Designing a minibinder against an excinuclease ABC C subunit domain protein from Thermotogaceae

Target sequence: MKRIKAREIQKKWSPFKEEKIKDVPDVFGVYELADENREIVYIGHGKLKERLSEHFRKKTCPGARFFRYEKTSNKERAEEREKALLKRFEKENKRLPECNKRLG

Starting binder, 91 residues: GEEERAEYRELRREVRAVKARFTAADPEFAALLKKQAEGEGPALDESSLPTEEQRRRLRLLKALQKALRRSYYDPSYDELVRRLAELYRAQ

In silico complex, binder last:
Amino acid sequence: MKRIKAREIQKKWSPFKEEKIKDVPDVFGVYELADENREIVYIGHGKLKERLSEHFRKKTCPGARFFRYEKTSNKERAEEREKALLKRFEKENKRLPECNKRLG
Amino acid sequence: GEEERAEYRELRREVRAVKARFTAADPEFAALLKKQAEGEGPALDESSLPTEEQRRRLRLLKALQKALRRSYYDPSYDELVRRLAELYRAQ
């Protein structure tokens, strides 16, 4: 029997740059940061523009070169999606994303 | 905070030197890597590259960049990054 995996974030990967982050709506959602090979290094949730801007400005995840996100209707839904994506990543990789280990 | 370990900065420079050597030797490969680094969408697929040398070098760069990323979080990877960068720069 095969377990059904959480659906991936559907948006294409965008370069992790200030001009791209400016287009992000500041609403609740889930997001992923990835390196230049699109390997996920961080999965988080919150107010999307605020969180992505903070990650970029403070270099909290220095390997991050790309991002993608998914809007949710509220904080609780964003938390649920984050947990589901983290669970998927952990099942596939036998670890948390590297930046999640550091930042929690 | 923006305190980055001095060894990590050095390793990053060494990895950049490998990338610079590979791209100087092959302008078409340079253009492909630039599109991957700057363009929206998925990573460059190794199988889409026209030559075996380009495919090999992409694999080497991916491995080296992954090792560098890990060394930021775990300094025990520093020696691996140094050895790989030295080895790959000669290619």
């Amino acid at each position: 029997m095969k377990r059904i995996k959480a659906r991936e974030i559907q948006k294409k990967w965008s370069p992790f740059k200030e001009e791209k982050i400016k287009d992000v709506p500041d609403v609740f959602g889930v997001y992923e940061l990835a390196d230049e090979n699109r390997e996920i290094v961080y999965i988080g949730h919150g107010k999307l523009k605020e969180r992505l801007s903070e990650h970029f400005r403070k270099k909290t995840c220095p390997g991050a070169r790309f991002f993608r996100y998914e809007k949710t209707s509220n904080k609780e839904r964003a938390e649920e999606r984050e947990k589901a994506l983290l669970k998927r990543f952990e099942k596939e990789n036998k670890r948390l994303p590297e930046c999640n280990k550091r930042l929690g | 905070g923006e305190e980055e370990r001095a060894e990590y900065r050095e390793l990053r420079r060494e990895v950049r030197a490998v990338k610079a050597r590979f791209t100087a030797a092959d302008p078409e490969f340079a253009a492909l890597l630039k599109k991957q680094a700057e363009g929206e969408g998925p990573a460059l697929d190794e199988s889409s590259l026209p030559t075996e040398e380009q495919r090999r070098r992409l694999r080497l760069l991916k491995a080296l960049q992954k090792a560098l990323r890990r060394s930021y979080y775990d300094p025990s990877y520093d020696e691996l990054v140094r050895r790989l960068a030295e080895l790959y720069r000669a290619q």

The site consists mostly of target loops and is rich in charged side chains. The binder's loop after helix 2 meets target Trp13, Lys20, Asn37 and Arg38. Its helix 3 lies across the target's acidic Asp35, Glu36, Glu39 and Glu98 and reaches Pro62. All structures and binding outcomes here come from computational prediction, not measurement. Each mutant is made from the current lead, initially the starting binder, and compared with it.

1. Following V15Y/A43Y, the complex is predicted to be far less stable. Binder Val15 in helix 1 has no consistent target contact, while Ala43 in the loop rests against target Asn37 and Arg38. The mutant cannot be placed reliably on the target. Tyrosine may crowd that polar patch, but either substitution could be responsible, and both are dropped.

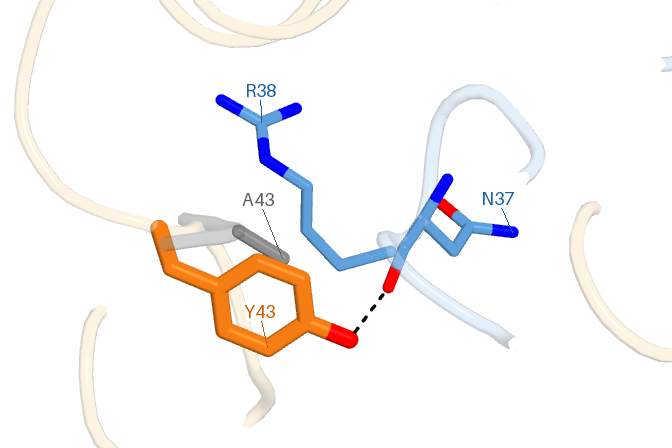
A43Y beside target Asn37 and Arg38, with the old side chain gray, the new one orange and target residues blue. Only one of the repeated predictions is pictured each time, with dashes for its possible hydrogen bonds; a bond that most other predictions lack is treated as absent in the text.

2. The binder with R70G is expected to bind far less avidly than the current lead. Binder Arg70 in helix 3 forms a salt bridge with target Glu98, despite the nearby positive charge of target Arg95. With glycine, no dependable binding mode emerges, plausibly because the bridge is gone and the helix is more flexible. Arg70 stays.

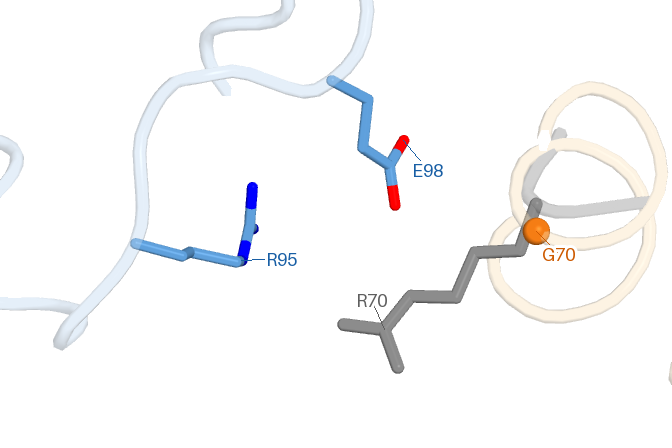
R70G laid onto the earlier pose, with target Arg95 and Glu98.

3. K19N makes predicted binding much weaker. Binder Lys19 in helix 1 has no persistent contact in the current lead, and the mutant's placement is uncertain, so the contacts do not explain the loss. Lys19 is kept.

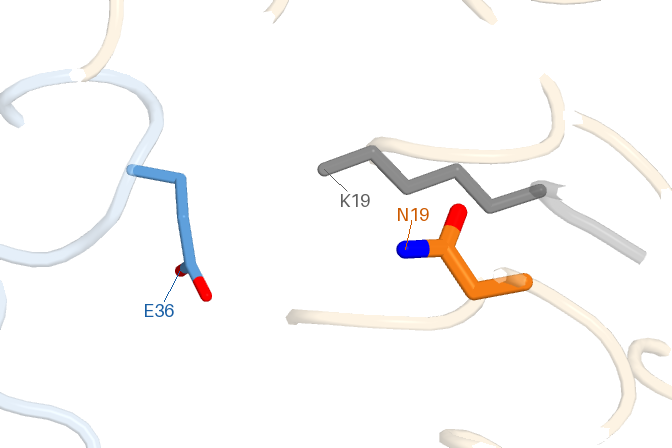
K19N with target Glu36.

4. If the binder undergoes A43L, its complex is expected to form far less readily. Binder Ala43 fits a single methyl group against target Asn37 and Arg38, whereas the leucine mutant finds no convincing fit. A large hydrophobic side chain probably suits these polar neighbours poorly. The lead is unchanged.

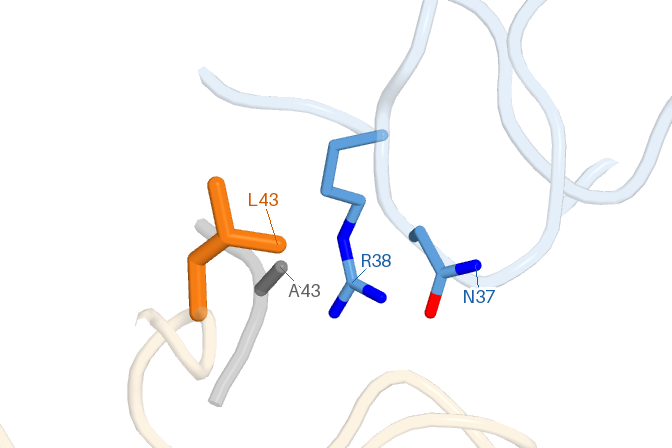
A43L beside target Asn37 and Arg38.

5. Consider P42G/K66L, which greatly hurts modelled binding. Binder Pro42 in the loop only brushes target Arg38, and Lys66 in helix 3 only brushes target Glu39, yet the mutant has no reliable placement. Lost loop rigidity or lost positive charge near an acidic patch could each contribute. Neither substitution is kept.

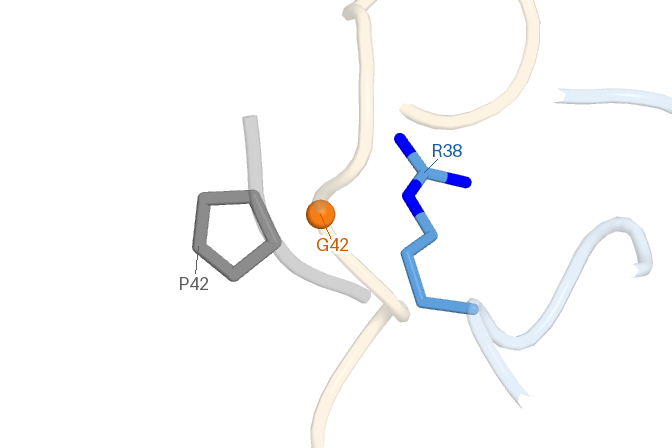
P42G laid onto the earlier pose, with target Arg38.

6. Following A43P/L80E, the computed complex is much less stable. Binder Ala43 touches target Asn37 and Arg38, while Leu80 in helix 4 has no regular target partner. The mutant's contacts cannot be read with confidence. Proline might distort the loop, or glutamate might disturb the binder's fold, and both are discarded.

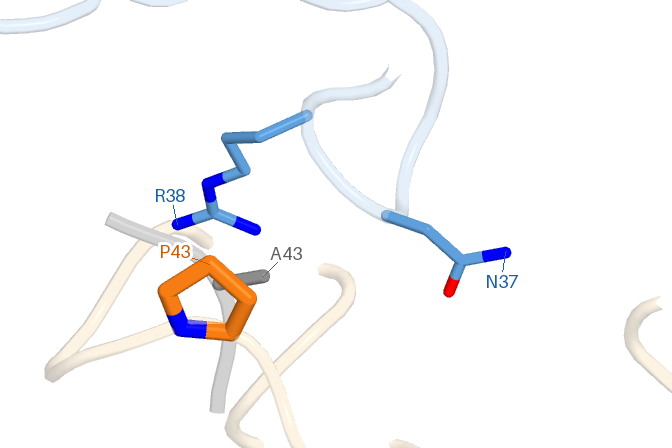
A43P beside target Asn37 and Arg38.

7. The binder with G41D is predicted to bind far less avidly than the current lead. The backbone of binder Gly41 hydrogen bonds to the backbone of target Trp13 and to target Arg38. Aspartate leaves no well-defined complex, suggesting that this close approach needs glycine's small size or backbone freedom. Gly41 stays.

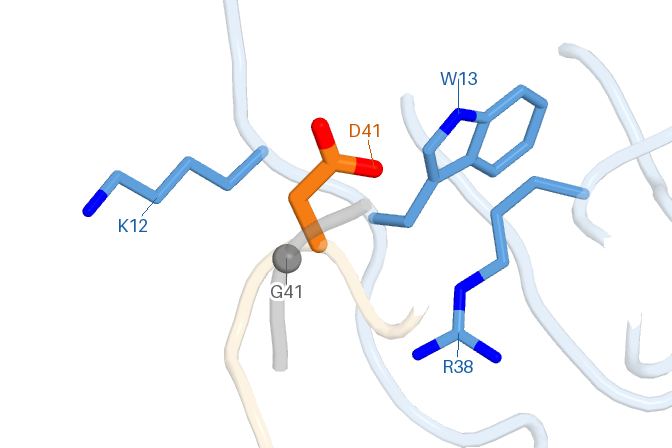
G41D laid onto the earlier pose, with target Lys12, Trp13 and Arg38.

8. Y73K makes modelled binding weaker. Binder Tyr73 in helix 3 lies against target Glu98, Cys99 and Arg102, whereas lysine merely grazes target Lys101. The slender, flexible chain apparently fails to replace the ring's packing, even with a positive charge near an acidic residue. It is not adopted.

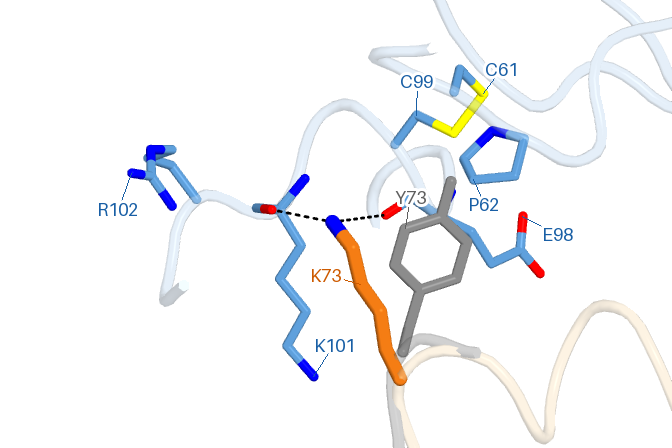
Y73K among target Cys61, Pro62, Glu98, Cys99, Lys101 and Arg102.

9. With G41N/P42D, the complex is predicted to form far less readily. In the current lead, these binder loop residues supply backbone hydrogen bonds to target Trp13 and Arg38 and a light touch on Arg38. The mutant has no trustworthy placement, perhaps because replacing the glycine and proline reshapes the turn. Both original residues remain.

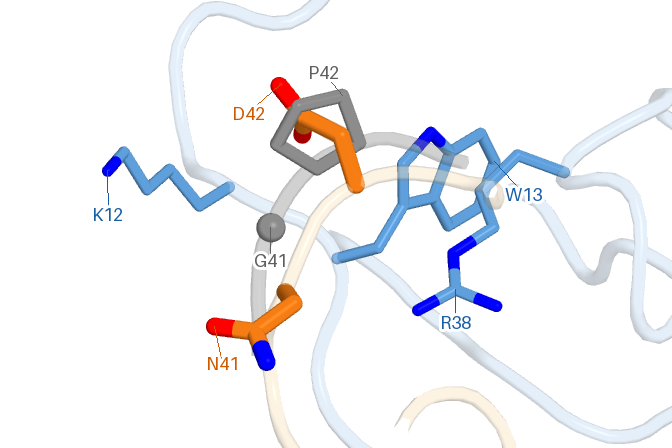
G41N/P42D with target Lys12, Trp13 and Arg38.

10. Consider Q36N/Y73R, which helps predicted binding. In helix 2, binder Gln36 hydrogen bonds to target Asn37 and, through its backbone, to Arg38. Asn36 keeps the backbone bond and turns its side-chain bond to Arg38 too. In helix 3, Arg73 replaces tyrosine's ring packing with hydrogen bonds to the backbones of target Glu98 and Lys101. Either change could account for the gain, and the pair becomes the current lead.

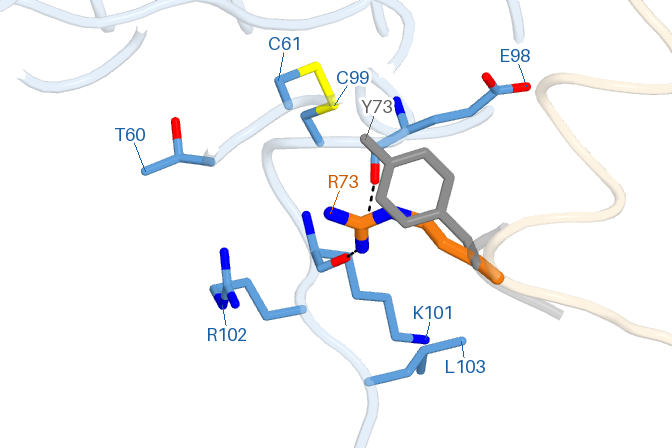
Y73R among target residues including Glu98, Cys99, Lys101 and Arg102.

11. Following R5Q, the complex is predicted to be more stable. Neither residue at this helix 1 position holds a steady target contact, so the effect seems indirect. Elsewhere, binder Tyr72 gains packing against target Glu98, binder Gln65 loses its hydrogen bond to target Glu36, and binder Arg12 comes near the like-charged target Arg65. These mixed shifts give no clear explanation. The mutant is the new lead.

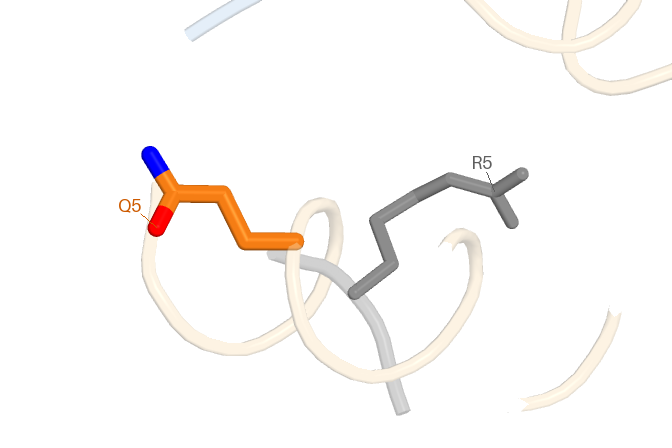
R5Q with the old binder laid onto the new pose and no target residue close enough to draw.

12. The binder with A43V/R69M is expected to bind less avidly than the current lead. Valine, like alanine, touches target Asn37. In helix 3, binder Arg69 forms salt bridges with target Asp35 and Glu98, while methionine only lies against Val41, Gly63 and Glu98. Binder Gly39 also loses its bond to target Arg38, and binder Glu40 its contacts with target Ser14. The missing bridges are a likely cause, though valine may share the blame. Both substitutions are dropped.

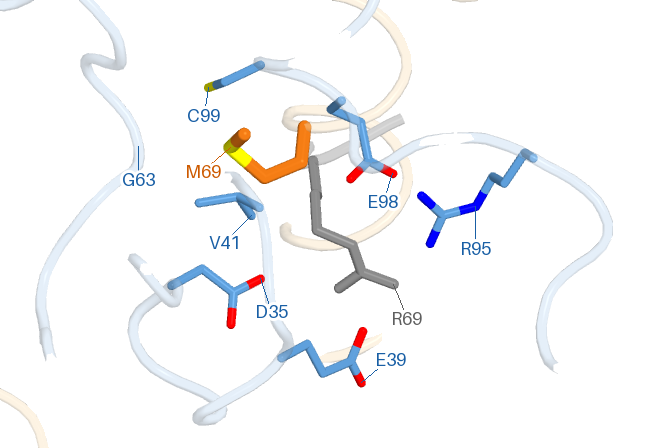
R69M among target residues including Asp35, Val41, Gly63 and Glu98.

13. R12E makes predicted binding stronger. Binder Arg12 in helix 1 sits near target Arg65, and glutamate turns that like-charge pairing into a salt bridge. Binder Gln5 also gains a hydrogen bond to the backbone of target Lys59, and binder Tyr8 gains contact with target Gly63. The charge reversal appears to help helix 1 settle onto the target, and it joins the lead.

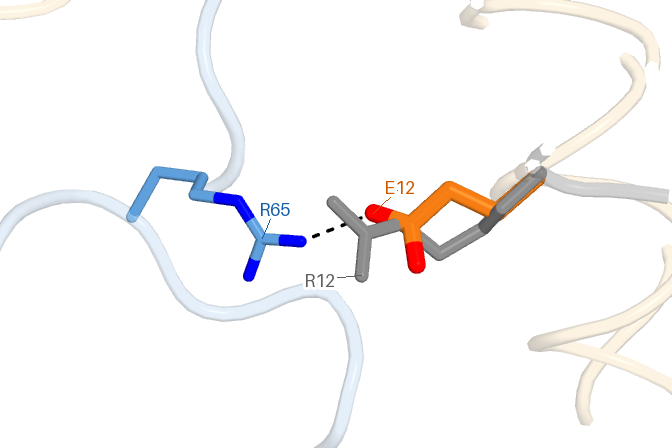
R12E with target Arg65.

14. If the binder undergoes E38S, its complex is expected to form less readily. Binder Glu38 in helix 2 skims target Pro15, and serine makes similarly faint contact with Pro15, Lys17 and Phe66. Binder Tyr72 even gains a hydrogen bond to the backbone of target Thr60, so the contacts leave the decline unexplained. Glu38 stays.

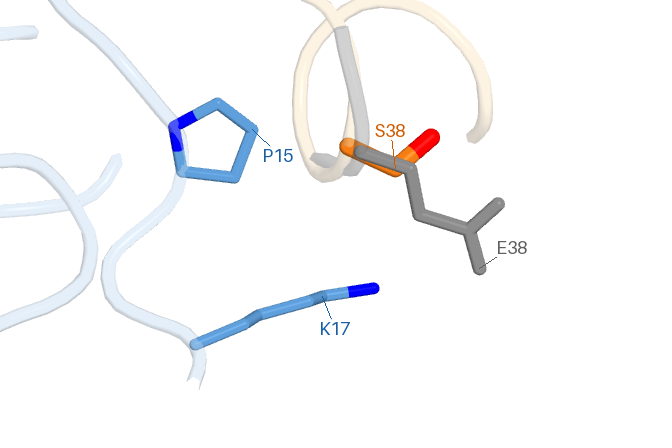
E38S with target Pro15 and Lys17.

15. Consider A43N, which leaves modelled binding about the same. Asparagine retains alanine's packing against target Asn37 and Arg38 and adds a hydrogen bond to Asn37, while binder Arg73 gains contact with target Lys101. However, binder Asn36 loses its side-chain bond to target Arg38, and binder Lys62 loses contact with target Asn37. Gains and losses may cancel, and the lead keeps Ala43.

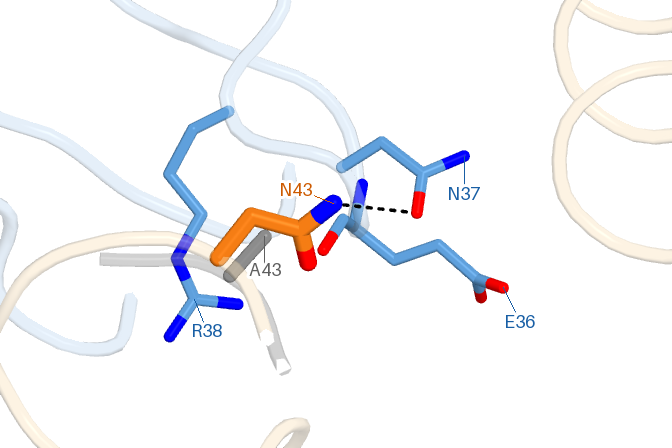
A43N with target Glu36, Asn37 and Arg38.

16. Following Y8A/N36Q, the computed complex is far less stable. Binder Tyr8 in helix 1 covers target Pro62 and Gly63, but alanine reaches only Pro62. Binder Gln36 directs its side chain to the backbone of target Glu36 instead of Arg38, and binder Gln5 loses its bond to target Lys59. New contact between binder Tyr72 and target Gly63 apparently cannot compensate. The two effects cannot be separated, and neither substitution is kept.

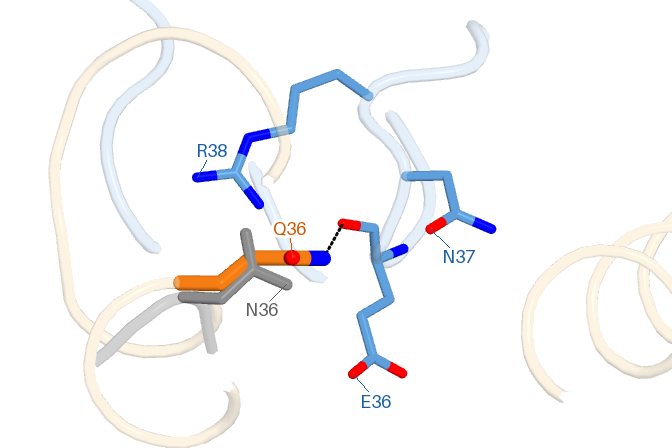
N36Q with target Glu36, Asn37 and Arg38.

17. The binder with G41K is predicted to bind far less avidly than the current lead. The backbone bonds from binder Gly41 to target Trp13 and Arg38 disappear, lysine finds no lasting partner, and the binder docks differently. Since both charges fare badly here, the constraint is probably geometric. Gly41 remains.

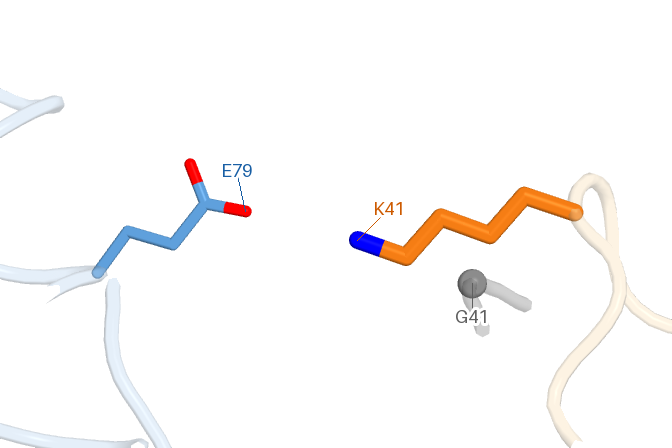
G41K with target Glu79, the old binder laid onto the new pose.

18. K62V makes modelled binding weaker. Both lysine and valine at this helix 3 position touch target Asn37, and binder Gln65 gains contact there too. The contacts offer no clear cause, although valine's branched side chain is generally less favorable in a helix. Lys62 is retained.

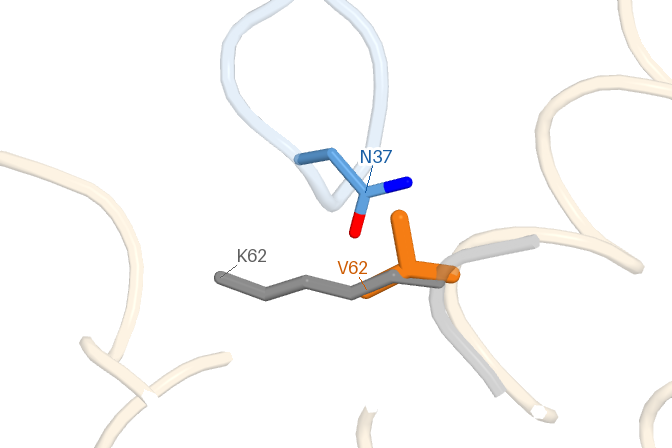
K62V with target Asn37.

The best design overall is mutant 13, which carries R5Q/R12E/Q36N/Y73R. It is predicted to bind far better than the starting binder, with a confidently modelled interface.

Final sequence: GEEEQAEYRELEREVRAVKARFTAADPEFAALLKKNAEGEGPALDESSLPTEEQRRRLRLLKALQKALRRSYRDPSYDELVRRLAELYRAQ

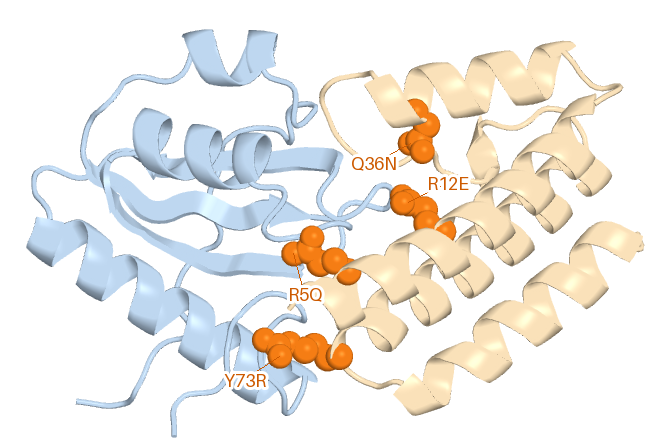
The final complex, with the target pale blue, the binder pale orange and side chains that differ from the start as orange spheres.

The predictions favor a binder loop whose backbone lies close to target Trp13 and Arg38. Binder position 41 needs glycine, and Pro42 is best retained, although it is never changed alone. Position 43 accepts small alanine or polar asparagine, while large hydrophobic groups are best avoided. Nearby, the favored helix 2 has Glu38, along with Asn36 bonding to target Arg38.

On helix 3, the predictions favor long, basic side chains: Lys62 against target Asn37, Arg69 bridging target Asp35 and Glu98, and Arg70 also pairing with Glu98. In the final model, binder Arg73 lies against target Glu98 and bonds to the backbone of Asn100. Its benefit is seen only together with Asn36, and lysine there does worse than tyrosine.

On helix 1, the predictions favor acidic Glu12 opposite target Arg65, polar Gln5 near target Lys59, and aromatic Tyr8 over target Pro62 and Gly63. They also favor keeping Lys19, which forms a salt bridge with target Glu36 in the final model. They disfavor an arginine facing target Arg65, removal of the helix 3 salt bridges, and every tested side chain at binder position 41.